Engineer: A glutamine on a strand of this Actinomycetes thioredoxin lies at the heart of the site, where a 66-residue minibinder meets it with two helices and the loop between them.

The target sequence is MTMTLDNHDETVKDGIVLIDFWAEWCGPCKRFGPVFEKVSAANEDAVFAKVDTEDQQELAAKYGVTSIPTLVIYRDGIPVFGQPGALPESALTDVLGQVRELDMEQTRAQYEEQLKEAGRA

The starting binder is QLLSLKELVKEIKKLFKKMAKKQPFPFPQIDFNKLSDKSAIEYFLENKDFYKKEFKGADKLLKALQ

Predicted structure:
């Protein structure tokens, strides 16, 4: 799906959501795009969203994205993964498997503690 | 002088953690130490220009993989 500033918050609040920050001028983004789409076809229970950083500059700025591609993954409204770079299929599949295995009670507690330490709680 | 493959992957994974910490939002990280050695190497090679730009030690690790 195409993610924008307007649909971002509703999209990420539930379930597993993967966000690919990309741009048309970005060569590595063009190699990652097909990988992202192939994995989405095998994981229809998750939302695979793309943010065009040229079109959605404010949303990219909110994430502090300084390099593309960048992959962010949410689970149950919590950002659980963020890494710049193009993931090959094996790495993307491995990361998604790790997301599915998270203990979300523990993960939420860690996330809330990290927000406190950063002064954002 | 030469690192073993396991030691090399360990050093590569340290760079993954440093790169992830450059992200401006605080959140739990999926542990890249749990990637298979093959997946870790494939990701590093796919993004070699990225890592060479950000970290001086990356070039030595890339040469060691040859």

Analyst: That glutamine is target Q83, part of a stretch from P79 to P84 with loops and helices nearby. All structures and binding effects here are computed, and only experiments could confirm them.

Engineer: True or false: a binder with L35R and Y43F binds about as well as the starting one?

Analyst: False; it is predicted to bind worse. In the binder's loop, R35 keeps leucine's contact with target A91 but not D94. In helix 2, F43 still lies against target G85 through P88, but loses tyrosine's hydrogen bonds to Q83 and the P84 backbone. The missing hydroxyl is a plausible cause, though either mutation could be responsible. The starting design remains our reference.

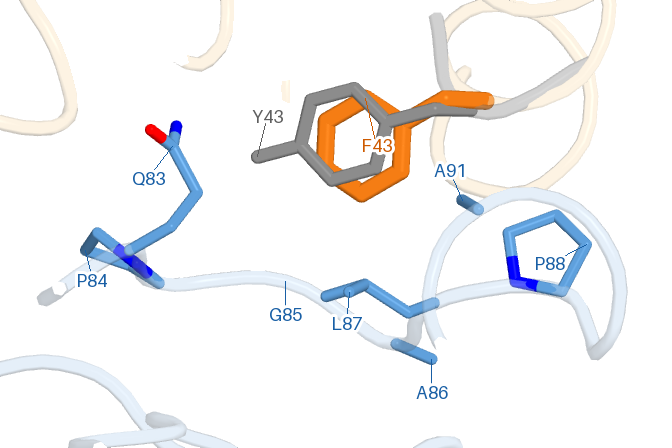
Y43F beside target Q83 through P88, with the old side chain gray, the new one orange and target residues blue. In every panel, a dashed line is a polar contact in that particular model; a bond that most other predictions lack is treated as absent in the text.

Engineer: What is the impact of P24K with E42H?

Analyst: Predicted binding is essentially unaffected. Loop residue P24 rests on target G64, while K24 only grazes Y63 and G64. In helix 2, H42 trades a hydrogen bond to target S90 for contact with P88. Both positions may be tolerant, or the effects may cancel. Neither mutation is kept.

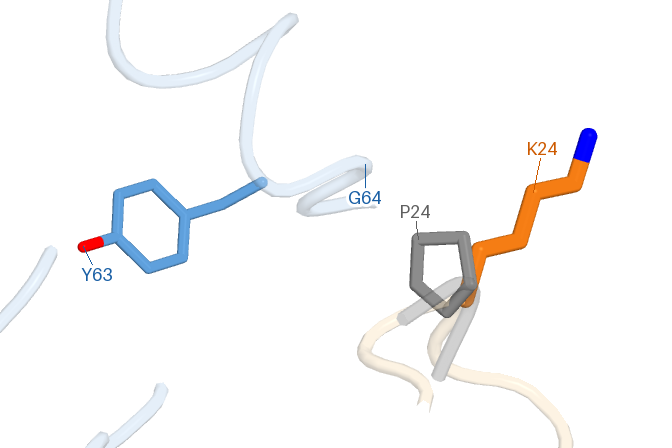
P24K near target Y63 and G64.

Engineer: Does P28V favor or disfavor binding?

Analyst: It favors binding in the prediction, and becomes the reference. Valine keeps this loop position against target T107 and Y111, adds Q110, and forms a backbone hydrogen bond with target P79. Proline has no amide hydrogen to donate, so replacing it probably lets the loop pair better with the target's strand. Nearby, binder P26 gains contact with target L115, and the backbone of binder F27 bonds to target Q114.

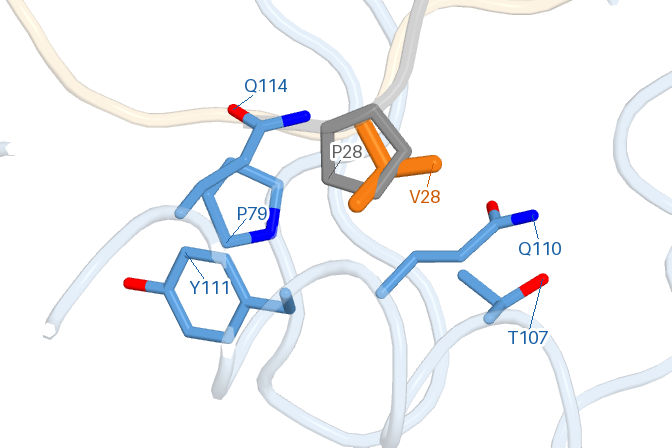
P28V with target P79, T107, Q110 and Y111.

Engineer: What happens if we go with F25M?

Analyst: Modelled binding gets weaker, so F25 stays. This loop phenylalanine touches target Y63 and V72; methionine keeps Y63 but meets P79 in place of V72. Binder Q29 also loses its hold on target F81 and the G82 backbone. A flat, rigid ring may seat the loop on this nonpolar patch better than a flexible chain does.

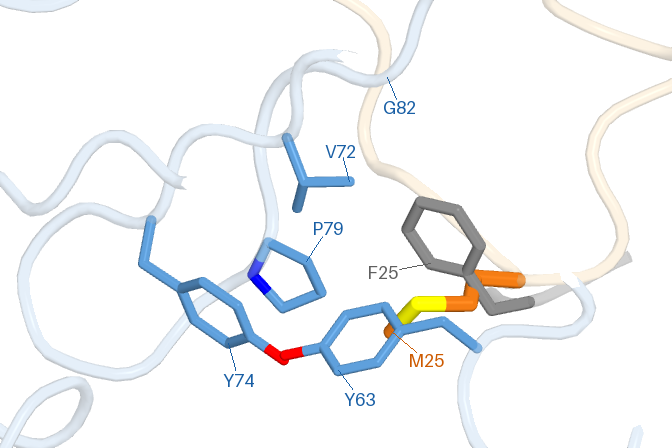
F25M among target Y63, V72, Y74 and P79.

Engineer: Would you estimate that L35M with E42D improves, impairs or maintains binding?

Analyst: It is predicted to improve it, and both mutations enter the reference. In the loop, M35 lies against target D94 just as leucine does. In helix 2, the shorter D42 keeps the negative charge and the hydrogen bond to target S90, while giving up contact with P88. These contacts don't explain the gain, and neither mutation can be credited alone.

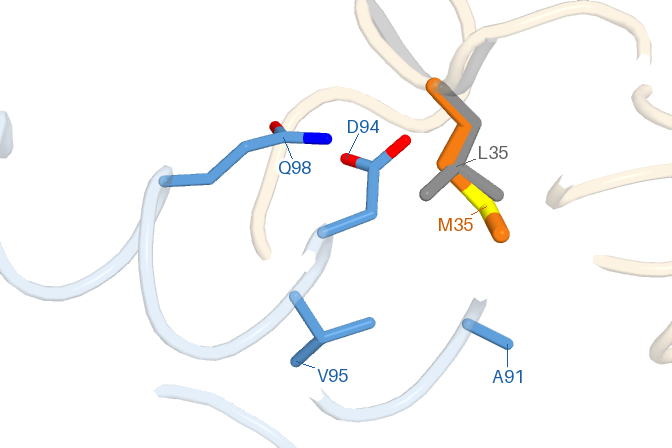
L35M beside target A91, D94, V95 and Q98.

Engineer: Do A20R and F25Q together reduce affinity?

Analyst: Yes, predicted affinity falls sharply, and the variant is dropped. A20 in helix 1 only brushes target G82 and Q83, and arginine finds no lasting partner. Neither does Q25, which abandons target Y63 and V72. The binder shifts, and its F16 and M19 lose contacts at target Q83 and P84. A polar amide probably suits the nonpolar patch poorly, though arginine's bulk could also displace the helix.

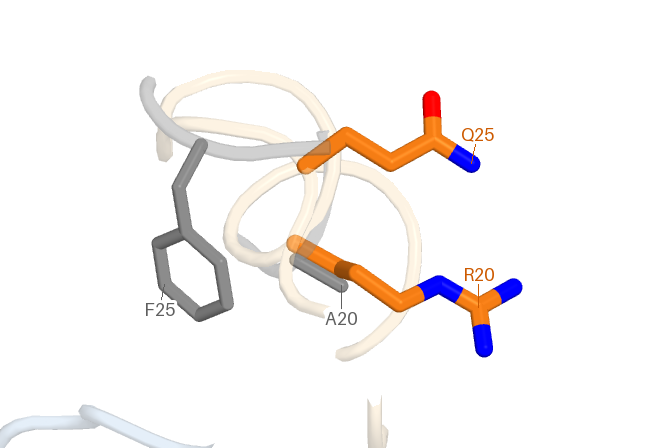
F25Q and A20R, with the old binder laid onto the new pose.

Engineer: Suppose I claim that F32Y with S39A binds about as well as the reference. True or false?

Analyst: False; computed binding is worse, so the reference stands. Loop residue F32 only skims target F81 and Q83, whereas tyrosine settles against F81 and hydrogen-bonds to Q83. Binder Q29 loses its own bond to that glutamine. In helix 2, A39 still touches target D94, but gives up A91 and serine's hydrogen bonds to D94 and the S90 backbone. The new bond is no guarantee of a net gain, and the two mutations' effects can't be separated here.

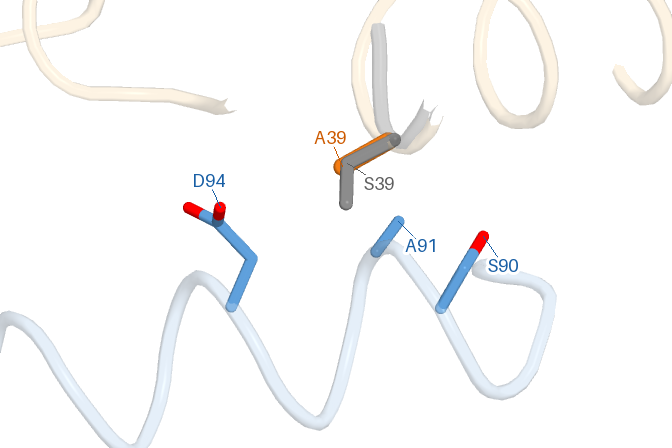
S39A next to target S90, A91 and D94.

Engineer: How does Y43R affect binding strength?

Analyst: Predicted strength decreases greatly, and Y43 stays. The tyrosine lies against target Q83 and L87 and hydrogen-bonds to the P84 backbone. Arginine bonds to Q83 but loses both L87 and P84. Binder F50 also leaves target S67, and binder Q29 and Y51 lose their bonds to Q83. A flexible, charged chain seems a poor substitute for a ring that offers both a nonpolar face and a well-placed hydroxyl.

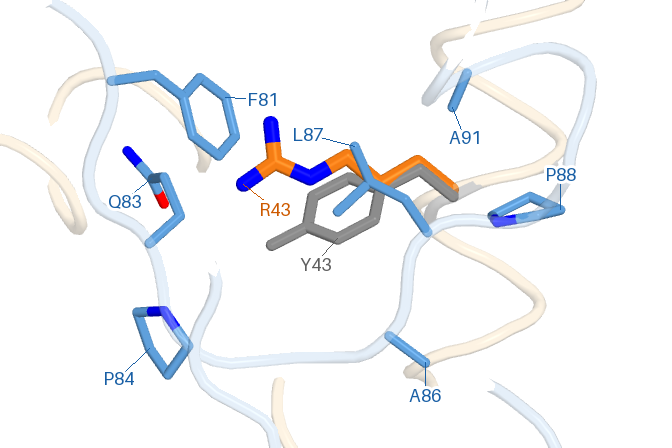
Y43R with target F81, Q83, P84 and L87.

Engineer: Is F27Y with S39A favorable or unfavorable?

Analyst: Favorable, by the prediction, and this variant is the new reference. In the loop, Y27 retains the contacts with target P79, F81 and G82 and the backbone bond to Q114, and also reaches V72. Binder F25 moves from target V72 to P79, and binder F32 closes onto target F81 and Q83. A39 again sacrifices serine's hydrogen bonds. Since S39A also appears in a losing variant, tyrosine's longer reach is the likelier source of the gain, but it isn't isolated.

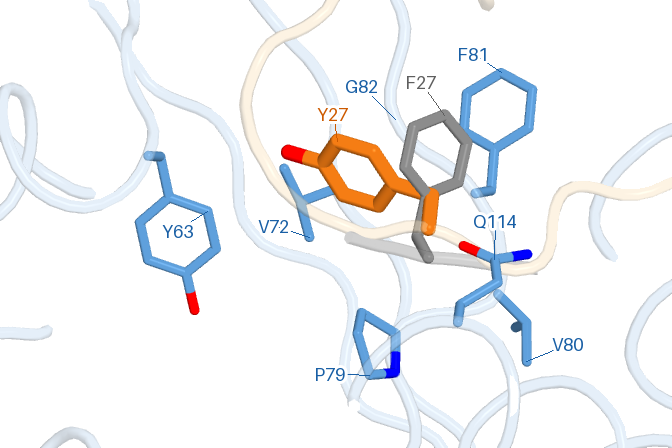
F27Y among target V72, P79, F81, G82 and Q114.

Engineer: What happens to binding with Y27F and F50E?

Analyst: It is expected to weaken, so neither is adopted. Returning to F27 removes that residue's contact with target V72. In helix 2, F50 rests against target S67 and P84, while glutamate hardly reaches S67. Aromatic rings pack well against proline, so a charged replacement plausibly costs useful nonpolar contact, though the reversal at binder position 27 may contribute too.

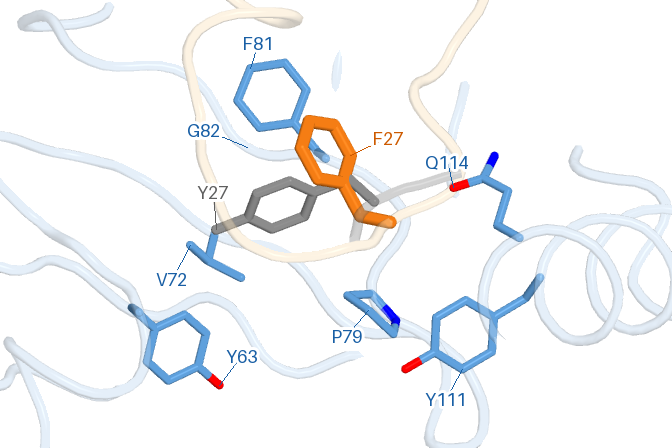
Y27F with target V72, P79, F81 and G82.

Engineer: What is your estimate for Q29N: better, worse or unchanged?

Analyst: It likely impairs binding, according to the model, and Q29 is retained. This loop glutamine pairs backbone to backbone with target V80, leans on F81 and hydrogen-bonds to the G82 backbone. Asparagine keeps only the G82 bond. It carries the same amide on a chain one carbon shorter, so reaching G82 may pull the loop out of line with the strand.

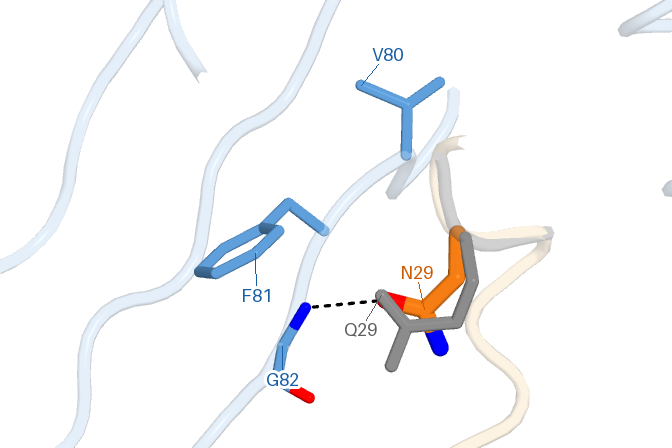
Q29N alongside target V80, F81 and G82.

Engineer: Does P26H lower the binder's affinity?

Analyst: Yes, computed affinity drops a long way, so the reference keeps P26. The proline contacts target L115, whereas histidine makes only glancing contact with V80. The binder repositions: its Q23 moves onto target G82 through P84, while its F16 and M19 lose target Q83 and its P24 loses target G64. Proline's restricted backbone probably helps shape the loop here, unlike at binder position 28, where a free amide hydrogen appears more useful.

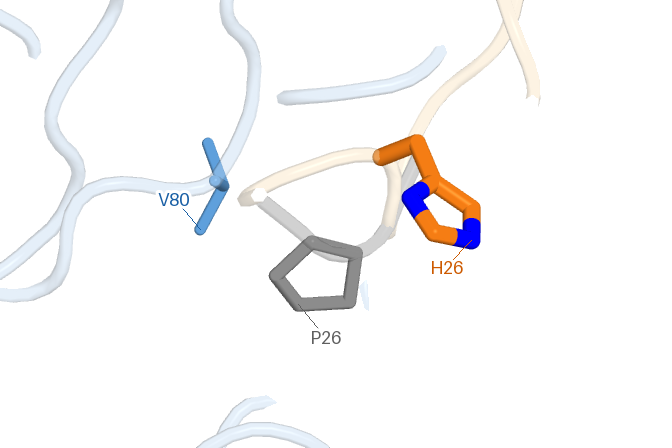
P26H near target V80, with the old binder laid onto the new pose.

Engineer: True or false: the variant with Q23L and F25I roughly matches the reference?

Analyst: False; its predicted binding is weaker, and it is set aside. In the loop, L23 makes firmer contact with target G82 than glutamine does. I25 keeps target Y63 but loses P79. Binder Y27 gains a bond to the target G82 backbone yet leaves V72, and binder F32 leaves target F81. Branched isoleucine may fit less well than a ring, consistent with F25M, although Q23L could share the blame.

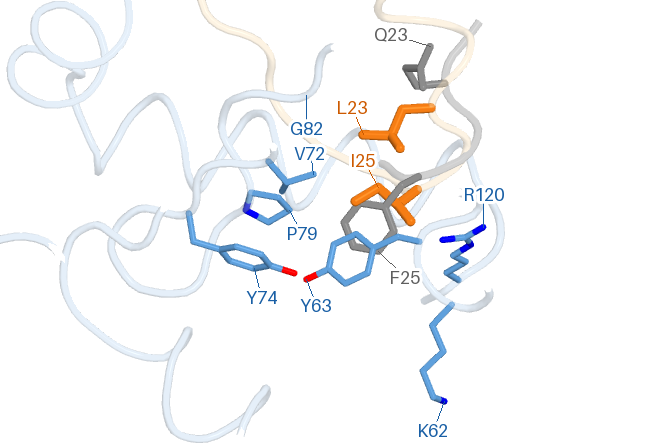
F25I and Q23L with target Y63, V72, P79 and G82.

Engineer: Identify the impact of F25I combined with Y27M.

Analyst: Predicted binding decreases severely, and the reference is unchanged. There, binder F25 and Y27 together cover target Y63, V72, P79, F81 and G82. The variant can't be placed reliably on the target, so its contacts can't be read. Removing both rings may deprive the loop of its anchor.

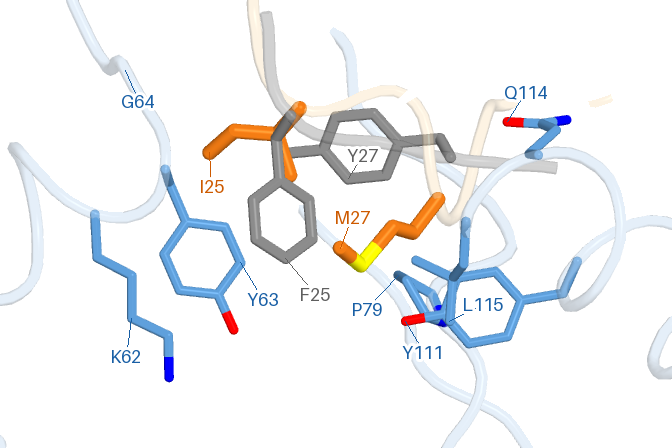
Y27M and F25I near target Y63, P79 and Q114, with the variant laid onto the earlier design's pose.

Engineer: Would Y43Q help or hinder binding?

Analyst: It strongly hinders modelled binding and is not carried forward. Glutamine still touches target L87, but loses tyrosine's contact with G85 and its hydrogen bond to the P84 backbone. Binder F50 again comes away from target S67. As with arginine, hydrogen-bonding ability seems insufficient without tyrosine's shape and nonpolar surface.

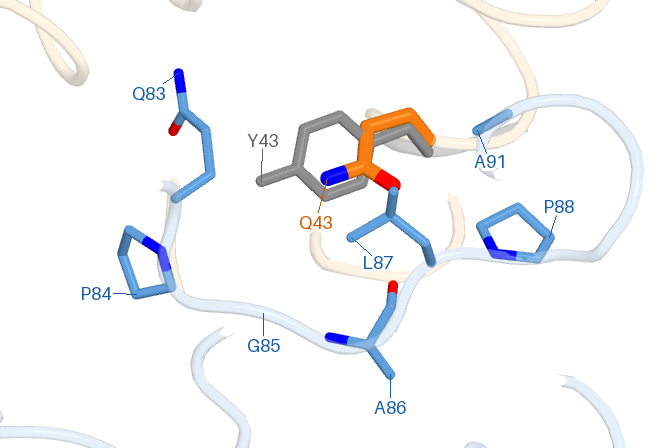
Y43Q beside target P84, G85 and L87.

Engineer: And what happens if we choose Y27M with Y43M?

Analyst: Binding is predicted to get weaker, so both tyrosines stay. M27 preserves most of the loop contacts but misses target V72. M43 lies against target Q83, L87 and A91, without the P84 bond or the G85 contact, and binder F50 loses target S67. The setback is smaller than with Y43R or Y43Q, suggesting that nonpolar bulk replaces part of what Y43 supplies.

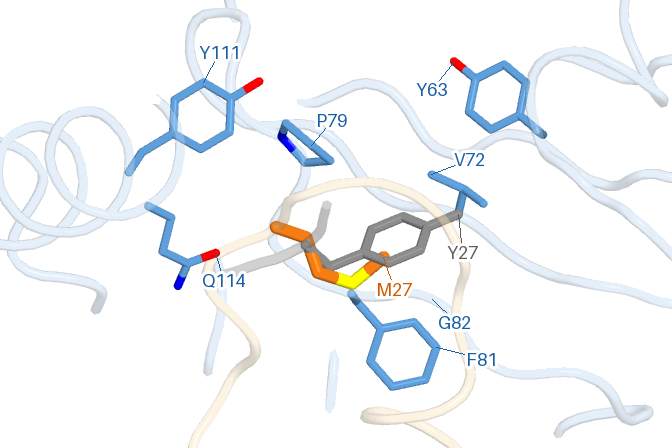
Y27M among target V72, P79, F81 and G82.

Engineer: Which design comes out best overall?

Analyst: The one carrying F27Y, P28V, L35M, S39A and E42D. It is predicted to bind far better than the start, with a confidently modelled interface.

Its sequence is QLLSLKELVKEIKKLFKKMAKKQPFPYVQIDFNKMSDKAAIDYFLENKDFYKKEFKGADKLLKALQ

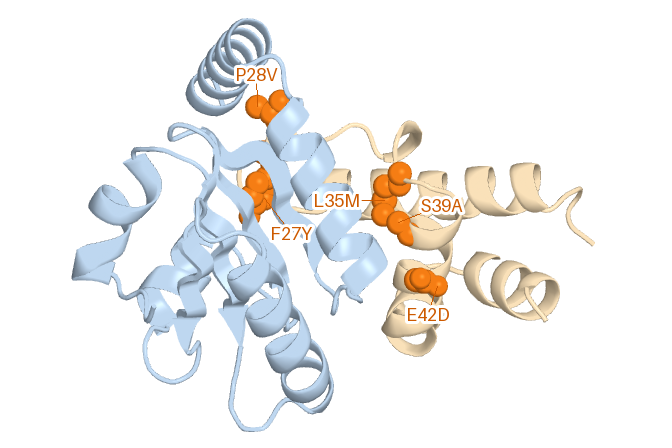
The final complex, with the target pale blue, the binder pale orange and side chains that differ from the start as orange spheres.

Engineer: So what does this target want from a binder?

Analyst: The predictions favor a loop whose backbone pairs with target P79 and V80 through binder positions 28 to 30. That suggests a residue with a free amide hydrogen, such as valine, at 28, glutamine's length at 29, and proline at 26 to hold the shape. They also favor aromatic rings at binder 25 and 27, probably tyrosine at 27, over target Y63, V72, P79 and F81.

In helix 2, they favor Y43, which both bonds to the target P84 backbone and covers L87, and probably F50 against target S67 and P84. Binder positions 35, 39 and 42 accept methionine, alanine and aspartate, though their individual contributions are unresolved. Binder E46 forms a salt bridge with target R31, but its importance is untested. The changes to avoid are replacing Y43, especially with arginine or glutamine, swapping P26 for histidine, shortening Q29, and stripping the rings from positions 25 and 27.